# Shaping a minibinder for the ribonuclease P protein

The surface covered by this binder combines an exposed helix, the face of a sheet and a lysine-rich loop. It belongs to the ribonuclease P protein component of a Flavobacteriales bacterium. Every structure and every effect on binding described here comes from a predictive model's assessment of the interface, and none has been measured.

Target sequence: MFSFHKQERLNNKKRINKLFRSGKFFSQEPFQIYWLETKQEKNIIELLVSVPKKNIKFAVNRNIIKRMVKEAYRLNKKALQEQVNREKKSFSVAIIYMNNKIPSYLYVEKKIKLILERFTTII

Starting binder, 83 residues: SDREELLAELARLAERLRELARRIRARELSPEERREAEQAIKDAGDMMEGAMAFLDDPGALRAVVEEPFDGAVRLLEEALAAV

Computed backbone of the complex, before any changes:
């Protein structure tokens, strides 16, 4: 049973730049999503979660929101990861929280499920 | 300063986005083409607004501010080329 593993973290600066410059975009309020198919030997989804300081002033609250999103992702990524494995594809994904209030976990999980379902239909 | 240079670059890119949107809207479009064009224009605006939310992040990844503007410009350039 694996949580959000190191290989699933998008932290390479060059890949982050390419994602925001060349990636595809959609909105699912309160989130914005960038995504880009990448060429990697592993069938992996690299995820970046971002919470702007302008919207959520204190770092402790930004970290709470990031943890909620990552937990919802971990609990609900199975079908998407299986599809990515079958199709032998890799992706960079960014999920950006755009609201100015701290959400409940239940609200976050509901929206993350919608995002992941949509992602399975457009890749 | 670095901030002033960043704001100037973002202003220039925002002006480019407005120009591209104007050119796209000036084209004679089928109803389907118009829906797709307006979606692209909306997405470009959303990308710009999202990037602006990171302007005050000290040590923030520069990619979350500058690159989305470049991405939005590319999105509208592609939309204009398609029509």
């Amino acid at each position: 049973m694996f949580s959000f593993h190191k290989q699933e973290r998008l932290n390479n600066k060059k890949r982050i730049n390419k994602l925001f410059r060349s990636g595809k975009f959609f909105s699912q309020e309160p989130f914005q999503i960038y995504w880009l198919e990448t060429k990697q030997e592993k069938n992996i989804i690299e995820l970046l979660v971002s919470v702007p300081k302008k919207n959520i002033k204190f770092a402790v609250n930004r970290n709470i929101i990031k943890r909620m999103v990552k937990e919802a992702y971990r609990l609900n990524k199975k079908a998407l990861q299986e599809q990515v494995n079958r199709e032998k594809k890799s992706f960079s994904v960014a999920i950006i929280y755009m609201n100015n209030k701290i959400p409940s976990y239940l609200y976050v999980e509901k929206k993350i499920k919608l995002i992941l379902e949509r992602f399975t239909t457009i890749i | 300063s670095d901030r002033e240079e960043l704001l100037a670059e973002l202003a220039r890119l925002a002006e480019r986005l407005r120009e591209l949107a104007r050119r796209i809207r000036a084209r004679e479009l089928s109803p389907e083409e118009r829906r797709e064009a307006e979606q692209a224009i909306k997405d470009a605006g959303d990308m710009m607004e999202g990037a602006m939310a990171f302007l005050d992040d000290p040590g923030a990844l520069r990619a979350v501010v500058e690159e989305p503007f470049d991405g939005a410009v590319r999105l509208l350039e592609e939309a204009l080329a398609a029509v």

The binder's second helix lays Asp43, Asp46 and Met47 against the target's Phe25, and brings Ala53 and Phe54 up to the target's Pro52. A loop carrying Asp57 and Leu61 leads into the binder's third helix, which faces the target's Ile16, Asn17, Phe20 and Arg21. Each candidate makes substitutions in the baseline, the best binder so far, and is compared with it.

## 1. D57E

D57E is predicted to strengthen binding and becomes the baseline. In the binder's loop, Asp57 rests against the target's Lys53 and hydrogen-bonds to its backbone. Glu57 keeps that bond but leans on the target's Pro52. The extra methylene may let the acid reach the backbone more comfortably. Contacts also change elsewhere, with the binder's Phe54 and Leu61 both picking up the target's Phe20.

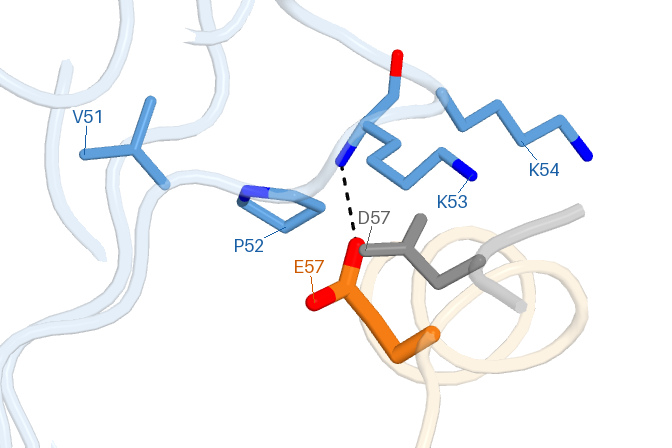
D57E, with the old side chain in gray, the new one in orange and the target's Val51, Pro52, Lys53 and Lys54 in blue. The close-ups each come from a single predicted structure, whose polar contacts are dashed; the text goes by what most predictions agree on, which may be fewer bonds.

## 2. F54Y+A63S

With F54Y+A63S, predicted affinity is far lower. The binder's Phe54, in the second helix, lies against the target's hydrophobic Phe20 and Ile96, while Ala63 in the third has no consistent partner. Each substitution adds a hydroxyl, but the model cannot place this candidate reliably, so the new contacts are unknown.

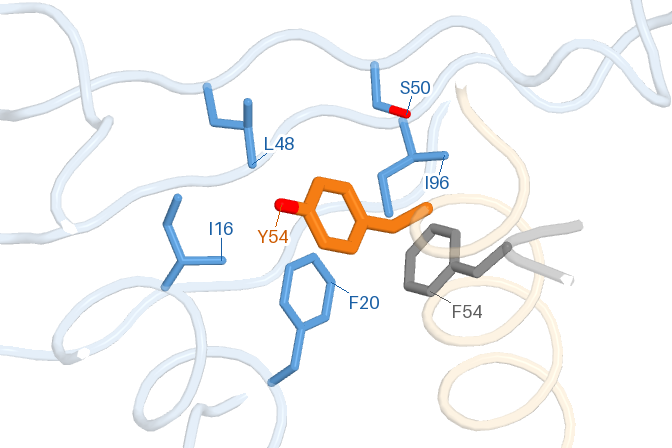
F54Y beside the target's Ile16, Phe20, Leu48, Ser50 and Ile96.

## 3. F54Y

F54Y alone gives a large predicted loss. No dependable complex emerges, so a single hydroxyl is enough to upset this baseline. One inference is that the ring, as it sits against the target's Phe20 and Ile96, leaves the added group short of room or of a hydrogen-bond partner.

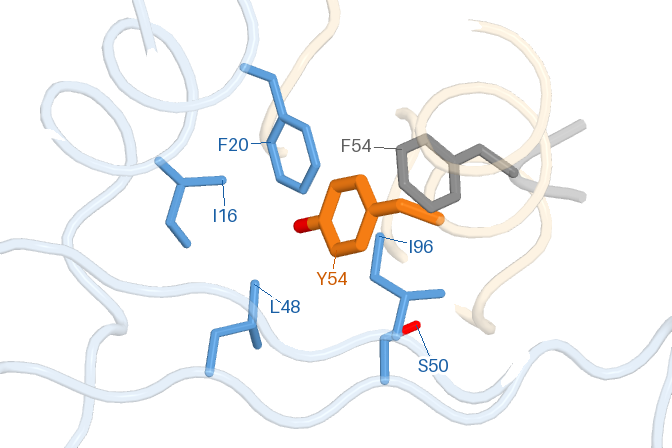
F54Y among target residues including Phe20, Ser50 and Ile96.

## 4. E9D+F54Y

The candidate E9D+F54Y is much less likely to bind, by the model. Position 9, in the binder's first helix, makes no lasting contact before or after. Tyr54 keeps the target's Phe20 but trades Ile96 for Ile16 and Leu48. The binder shifts, and its Glu67 no longer lies against the target's Asn17 and Phe20, which suggests that tyrosine is accommodated here at a cost elsewhere.

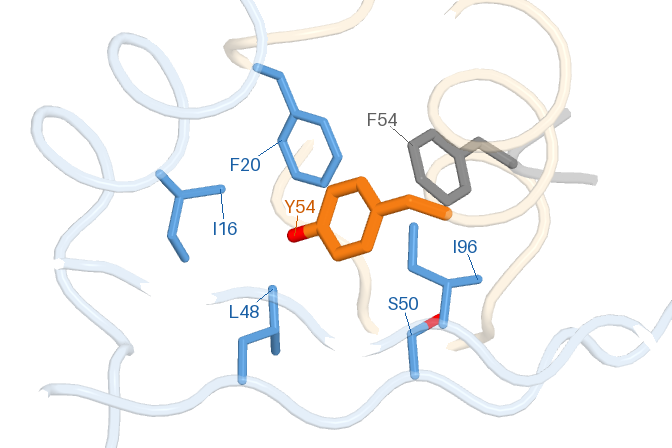
F54Y with the target's Ile16, Phe20, Leu48, Ser50 and Ile96.

## 5. M52Q+A53F+E57L+D70E

M52Q+A53F+E57L+D70E is predicted to weaken binding greatly. In the baseline, the binder's Met52 grazes the target's Lys54, its Ala53 fits against Pro52 and Lys54, and its Asp70 forms a salt bridge with Arg21. The new arrangement is uncertain. Phenylalanine may crowd the target's loop, and a leucine side chain cannot make Glu57's hydrogen bond, but neither effect is isolated.

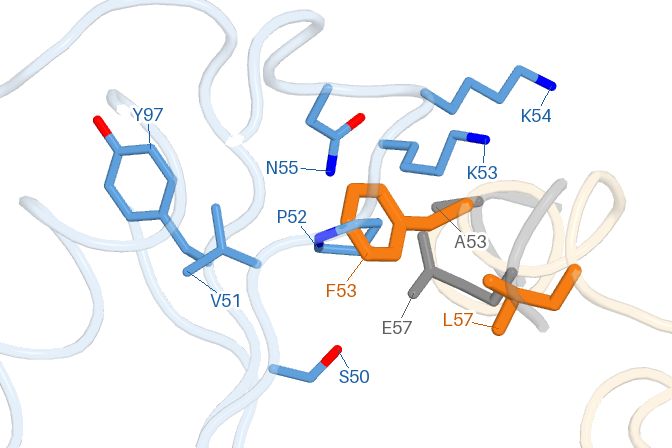
A53F+E57L, overlaid on the baseline complex, near the target's Ser50 to Asn55 and Tyr97.

## 6. M52K+A53E+E57R+E67D

Predicted affinity falls sharply with M52K+A53E+E57R+E67D, and the model finds no convincing placement. The binder's Lys52 and Arg57 would bring positive charge toward the target's lysine-rich loop, while Glu53 replaces a compact nonpolar contact. Shortening the binder's Glu67 could also strain its hydrogen bond to the target's Asn17 and its salt bridge with Arg21. Any of these may contribute.

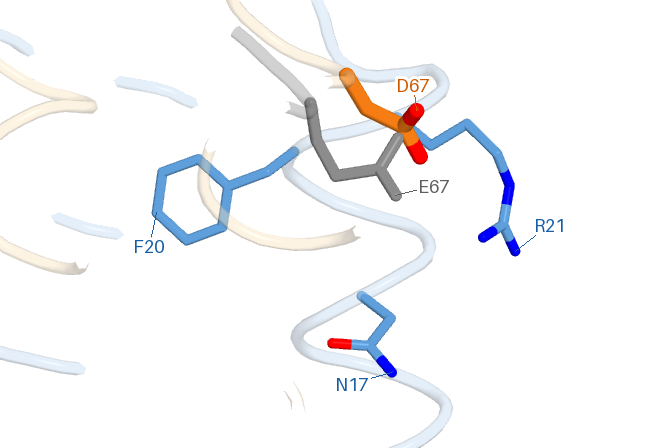
E67D facing the target's Asn17, Phe20 and Arg21.

## 7. A40K+F54Y

A40K+F54Y brings a large predicted loss. Ala40, in the binder's second helix, has no regular target contact, and the candidate's binding geometry is unresolved. Since F54Y alone does similar harm on this baseline, disturbing the ring beside the target's Phe20 and Ile96 could account for the result.

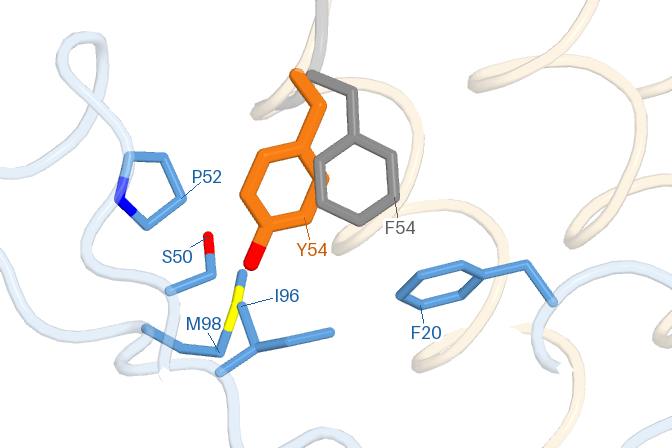
F54Y, superimposed on the baseline complex, with the target's Phe20, Ser50, Pro52, Ile96 and Met98.

## 8. A53R+E67I+P68D+R74K

By the model, A53R+E67I+P68D+R74K is far less likely to bind. With no trustworthy complex, only the old contacts offer clues. The binder's Pro68 rests on the target's Phe20 and Tyr34, an unpromising place for aspartate, and its new Arg53 would approach the target's Lys54. Isoleucine gives up Glu67's polar bonds, while lysine may not reproduce Arg74's bond to the backbone of the target's Arg21.

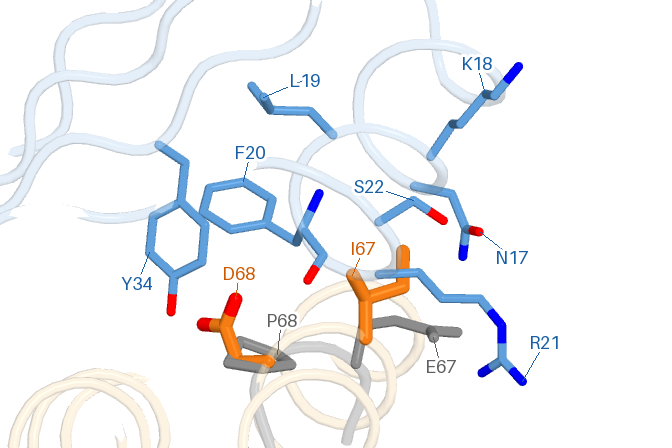
E67I+P68D, overlaid on the baseline complex, near the target's Asn17, Phe20, Arg21 and Tyr34.

## 9. L6R+E67A

L6R+E67A yields a predicted gain, and both substitutions are carried forward. Position 6, in the binder's first helix, has no stable target contact in either form. Ala67 still touches the target's Phe20 and Arg21, but without the salt bridge or the hydrogen bond to Asn17. The binder's Phe54 also leaves the target's Phe20 for Ser50 and Pro52. A methyl group may suit this spot because it avoids partly burying a charge, although neither substitution is tested alone.

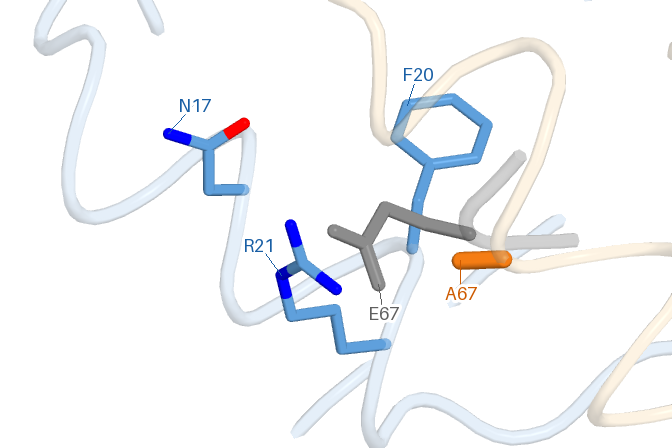
E67A opposite the target's Asn17, Phe20 and Arg21.

## 10. A63R

With A63R, predicted affinity is much lower. Ala63, in the binder's third helix, now nestles against the target's Asn17 and Arg21. Arginine instead ends up near the target's Lys13, so repulsion between positive charges and the loss of a close fit are both plausible causes.

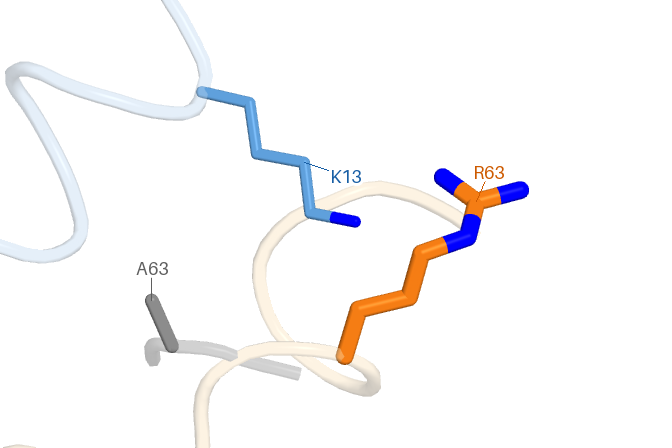
A63R near the target's Lys13, with the old binder laid onto the new complex.

## 11. E28R+E49R+A51G+F54Y

E28R+E49R+A51G+F54Y is more likely to bind, by the model, and all four substitutions enter the baseline. The binder's Tyr54 keeps phenylalanine's contacts with the target's Pro52 and Ile96 and now hydrogen-bonds to Ser50. Binder positions 28, in a loop, and 51, in the second helix, have no persistent target contact, and position 49 only brushes the target's Met98 before and after.

Tyrosine thus fares differently in a different setting. Gly51 might give the ring room to settle, or the repositioning seen in candidate 9 might bring the hydroxyl within reach of a partner. No candidate separates these possibilities.

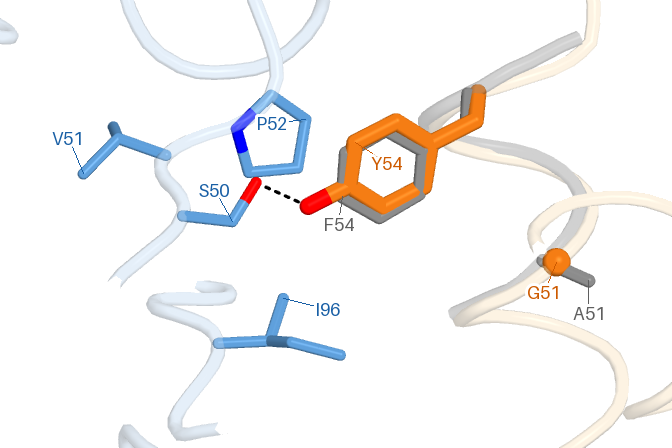
F54Y+A51G with the target's Ser50, Val51, Pro52 and Ile96.

## 12. A53G+L61Q

A53G+L61Q is predicted to weaken binding severely, and the model cannot settle on a complex. Glycine removes the binder's methyl group from the target's Pro52 and may loosen the helix. Glutamine puts a polar amide where the binder's Leu61 meets the target's Lys13 and Ile16. Both probably sacrifice nonpolar contact.

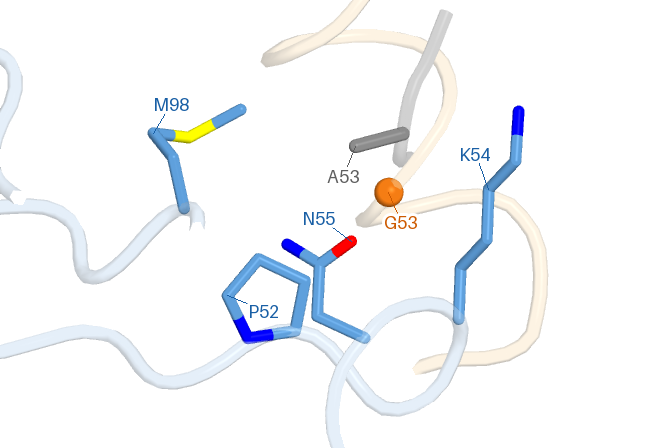
A53G near the target's Pro52, Lys54, Asn55 and Met98.

## 13. L61Y

L61Y produces a large predicted loss. The binder's loop residue leaves the target's Lys13 and Ile16 for Leu48, and its neighbor Ala63 loses the target's Asn17 and Arg21. A salt bridge gained between the binder's Asp70 and that arginine does not compensate. The larger, flatter ring seems unable to sit where leucine does.

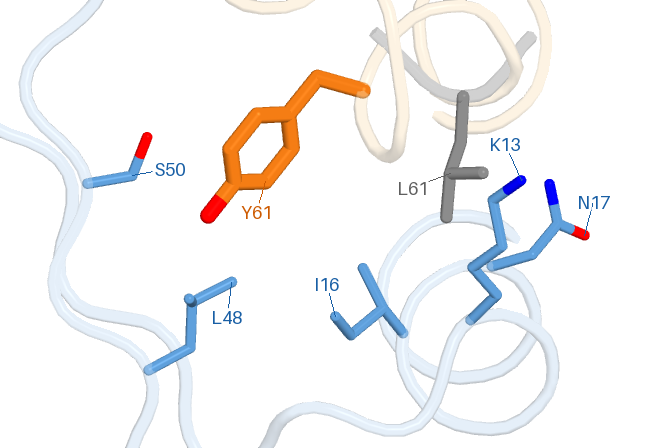
L61Y among the target's Lys13, Ile16, Asn17, Leu48 and Ser50.

## 14. A53K+E57Q+A63S+R74Y

For A53K+E57Q+A63S+R74Y, predicted affinity is far lower, and the binder's position is uncertain. Adding Lys53 and neutralizing Glu57 make the binder more positive beside the target's basic loop. Serine adds polarity against the target's Asn17 and Arg21, while the binder's Arg74 has only a glancing contact to lose. Charge mismatch is a reasonable but unisolated explanation.

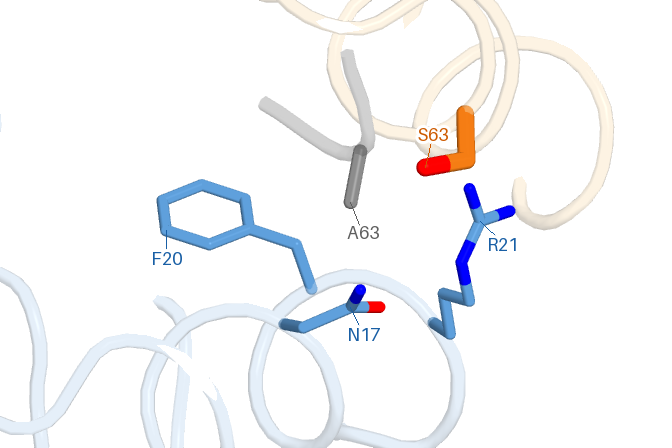
A63S, superimposed on the baseline complex, with the target's Asn17, Phe20 and Arg21.

## 15. D46N+Y54K+L61M+P68K

D46N+Y54K+L61M+P68K makes binding much less likely, by the model, and gives no reliable structure. Lysines replace the binder's ring against the target's Pro52 and Ile96 and its proline near Phe20 and Tyr34, probably bringing charge to hydrophobic surfaces. The changes at Asp46, beside the target's Phe25, and Leu61, beside its Ile16, are chemically milder but may also matter.

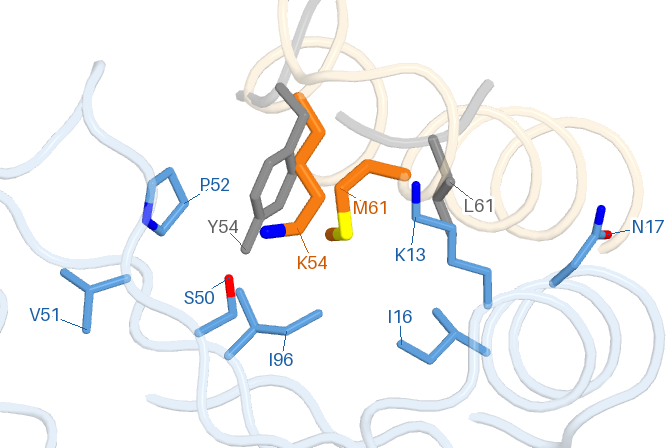
Y54K+L61M, overlaid on the baseline complex, near the target's Lys13, Ile16, Ser50, Pro52 and Ile96.

## 16. M47E+R49N+Y54H+R74I

M47E+R49N+Y54H+R74I results in a steep predicted loss, with no clear binding mode. The binder's Met47 covers the target's Phe25 and Tyr34, rings that should suit methionine better than glutamate. Histidine may fall short of Tyr54's bond to the target's Ser50. The binder's Arg49 and Arg74 only skim the surface, though individual effects cannot be separated.

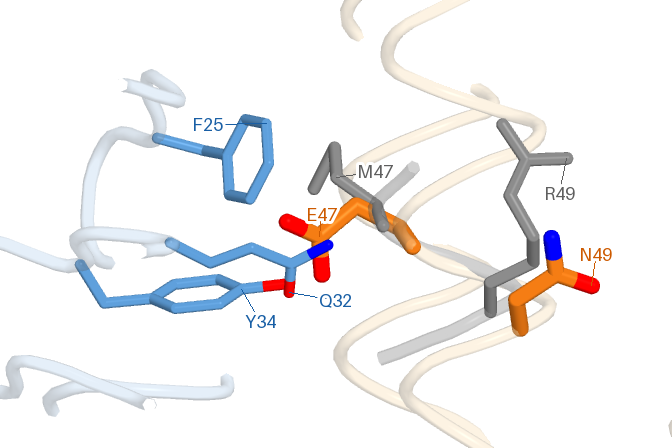
M47E+R49N, laid onto the baseline complex, with the target's Phe25, Gln32 and Tyr34.

## 17. E57A

E57A is predicted to weaken binding greatly. Alanine loses hold of the target's Lys53, including the backbone hydrogen bond, and the binder's Leu61 comes away from the target's Lys13 and Ile16. This single substitution suggests that Glu57 anchors the binder's whole loop.

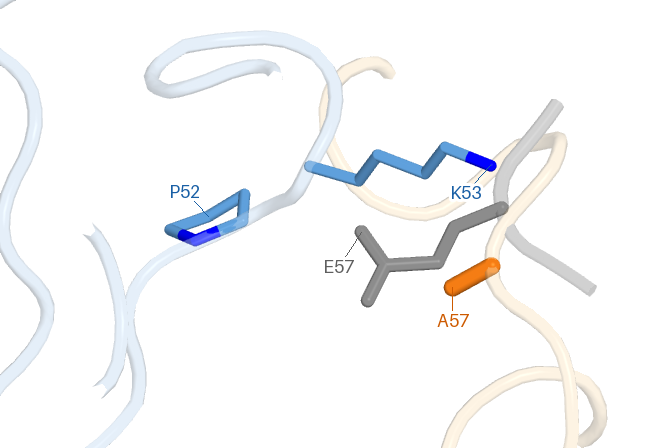
E57A beside the target's Pro52 and Lys53.

## 18. D43G

With D43G, predicted affinity is lower. Asp43, in the binder's second helix, lies against the target's Phe25, which glycine scarcely reaches. Lost surface contact or a more flexible helix may outweigh a new hydrogen bond between the binder's Asp46 and the target's Ser27.

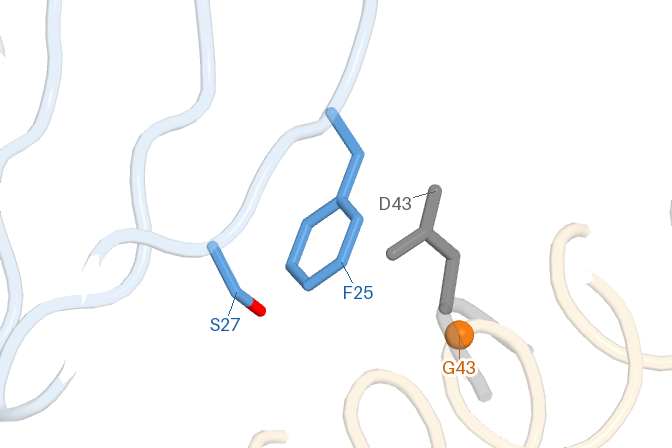
D43G next to the target's Phe25 and Ser27.

## 19. R49K+P58S

R49K+P58S is far less likely to bind, by the model. The direct contacts explain little: binder position 49 still grazes the target's Met98, and position 58 loses only a faint touch on Lys53. Yet the binder shifts, its Leu61 leaving the target's Ile16 and its Ala63 leaving Asn17 and Arg21. Proline may hold the loop in shape, but it is not tested alone.

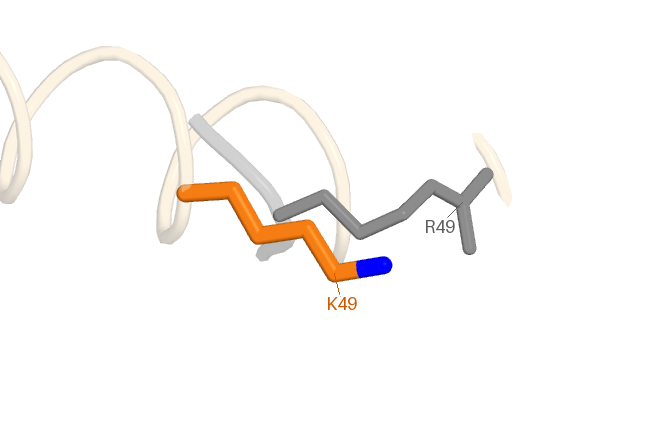
R49K, with no target residue close enough to be drawn.

## What this target wants from a binder

Candidate 11 is the best overall, carrying L6R+E28R+E49R+A51G+F54Y+D57E+E67A. Its predicted affinity is far higher than the starting binder's, and its interface is modelled with confidence.

Final binder: SDREERLAELARLAERLRELARRIRARRLSPEERREAEQAIKDAGDMMRGGMAYLDEPGALRAVVEAPFDGAVRLLEEALAAV

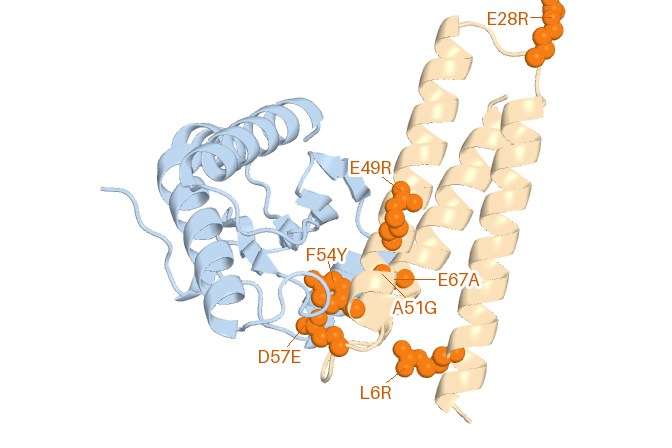
The final complex, with the target in pale blue, the binder in pale orange and side chains that differ from the start as orange spheres.

Along the binder's second helix, the predictions favor keeping the target's Phe25 covered by Asp43, Asp46 and a hydrophobic Met47, with a small Ala53 against the target's Pro52. Binder position 54 suits an aromatic ring on the target's Ile96. Tyrosine is favored there only in the setting where it hydrogen-bonds to Ser50.

In the binder's loop, the predictions favor Glu57 reaching the backbone of the target's Lys53, an aliphatic Leu61 against its Ile16 and, more tentatively, a rigid Pro58. The third helix does best with compact nonpolar residues, Ala63, Val64 and Ala67, against the target's Asn17, Phe20 and Arg21. A salt bridge from position 67 appears dispensable.

The single substitutions argue against trimming binder position 43 to glycine or 57 to alanine, and against tyrosine at 61 or arginine at 63. With less certainty, the combined ones argue against positive charge facing the target's lysine-rich loop and against new charges on its hydrophobic patches.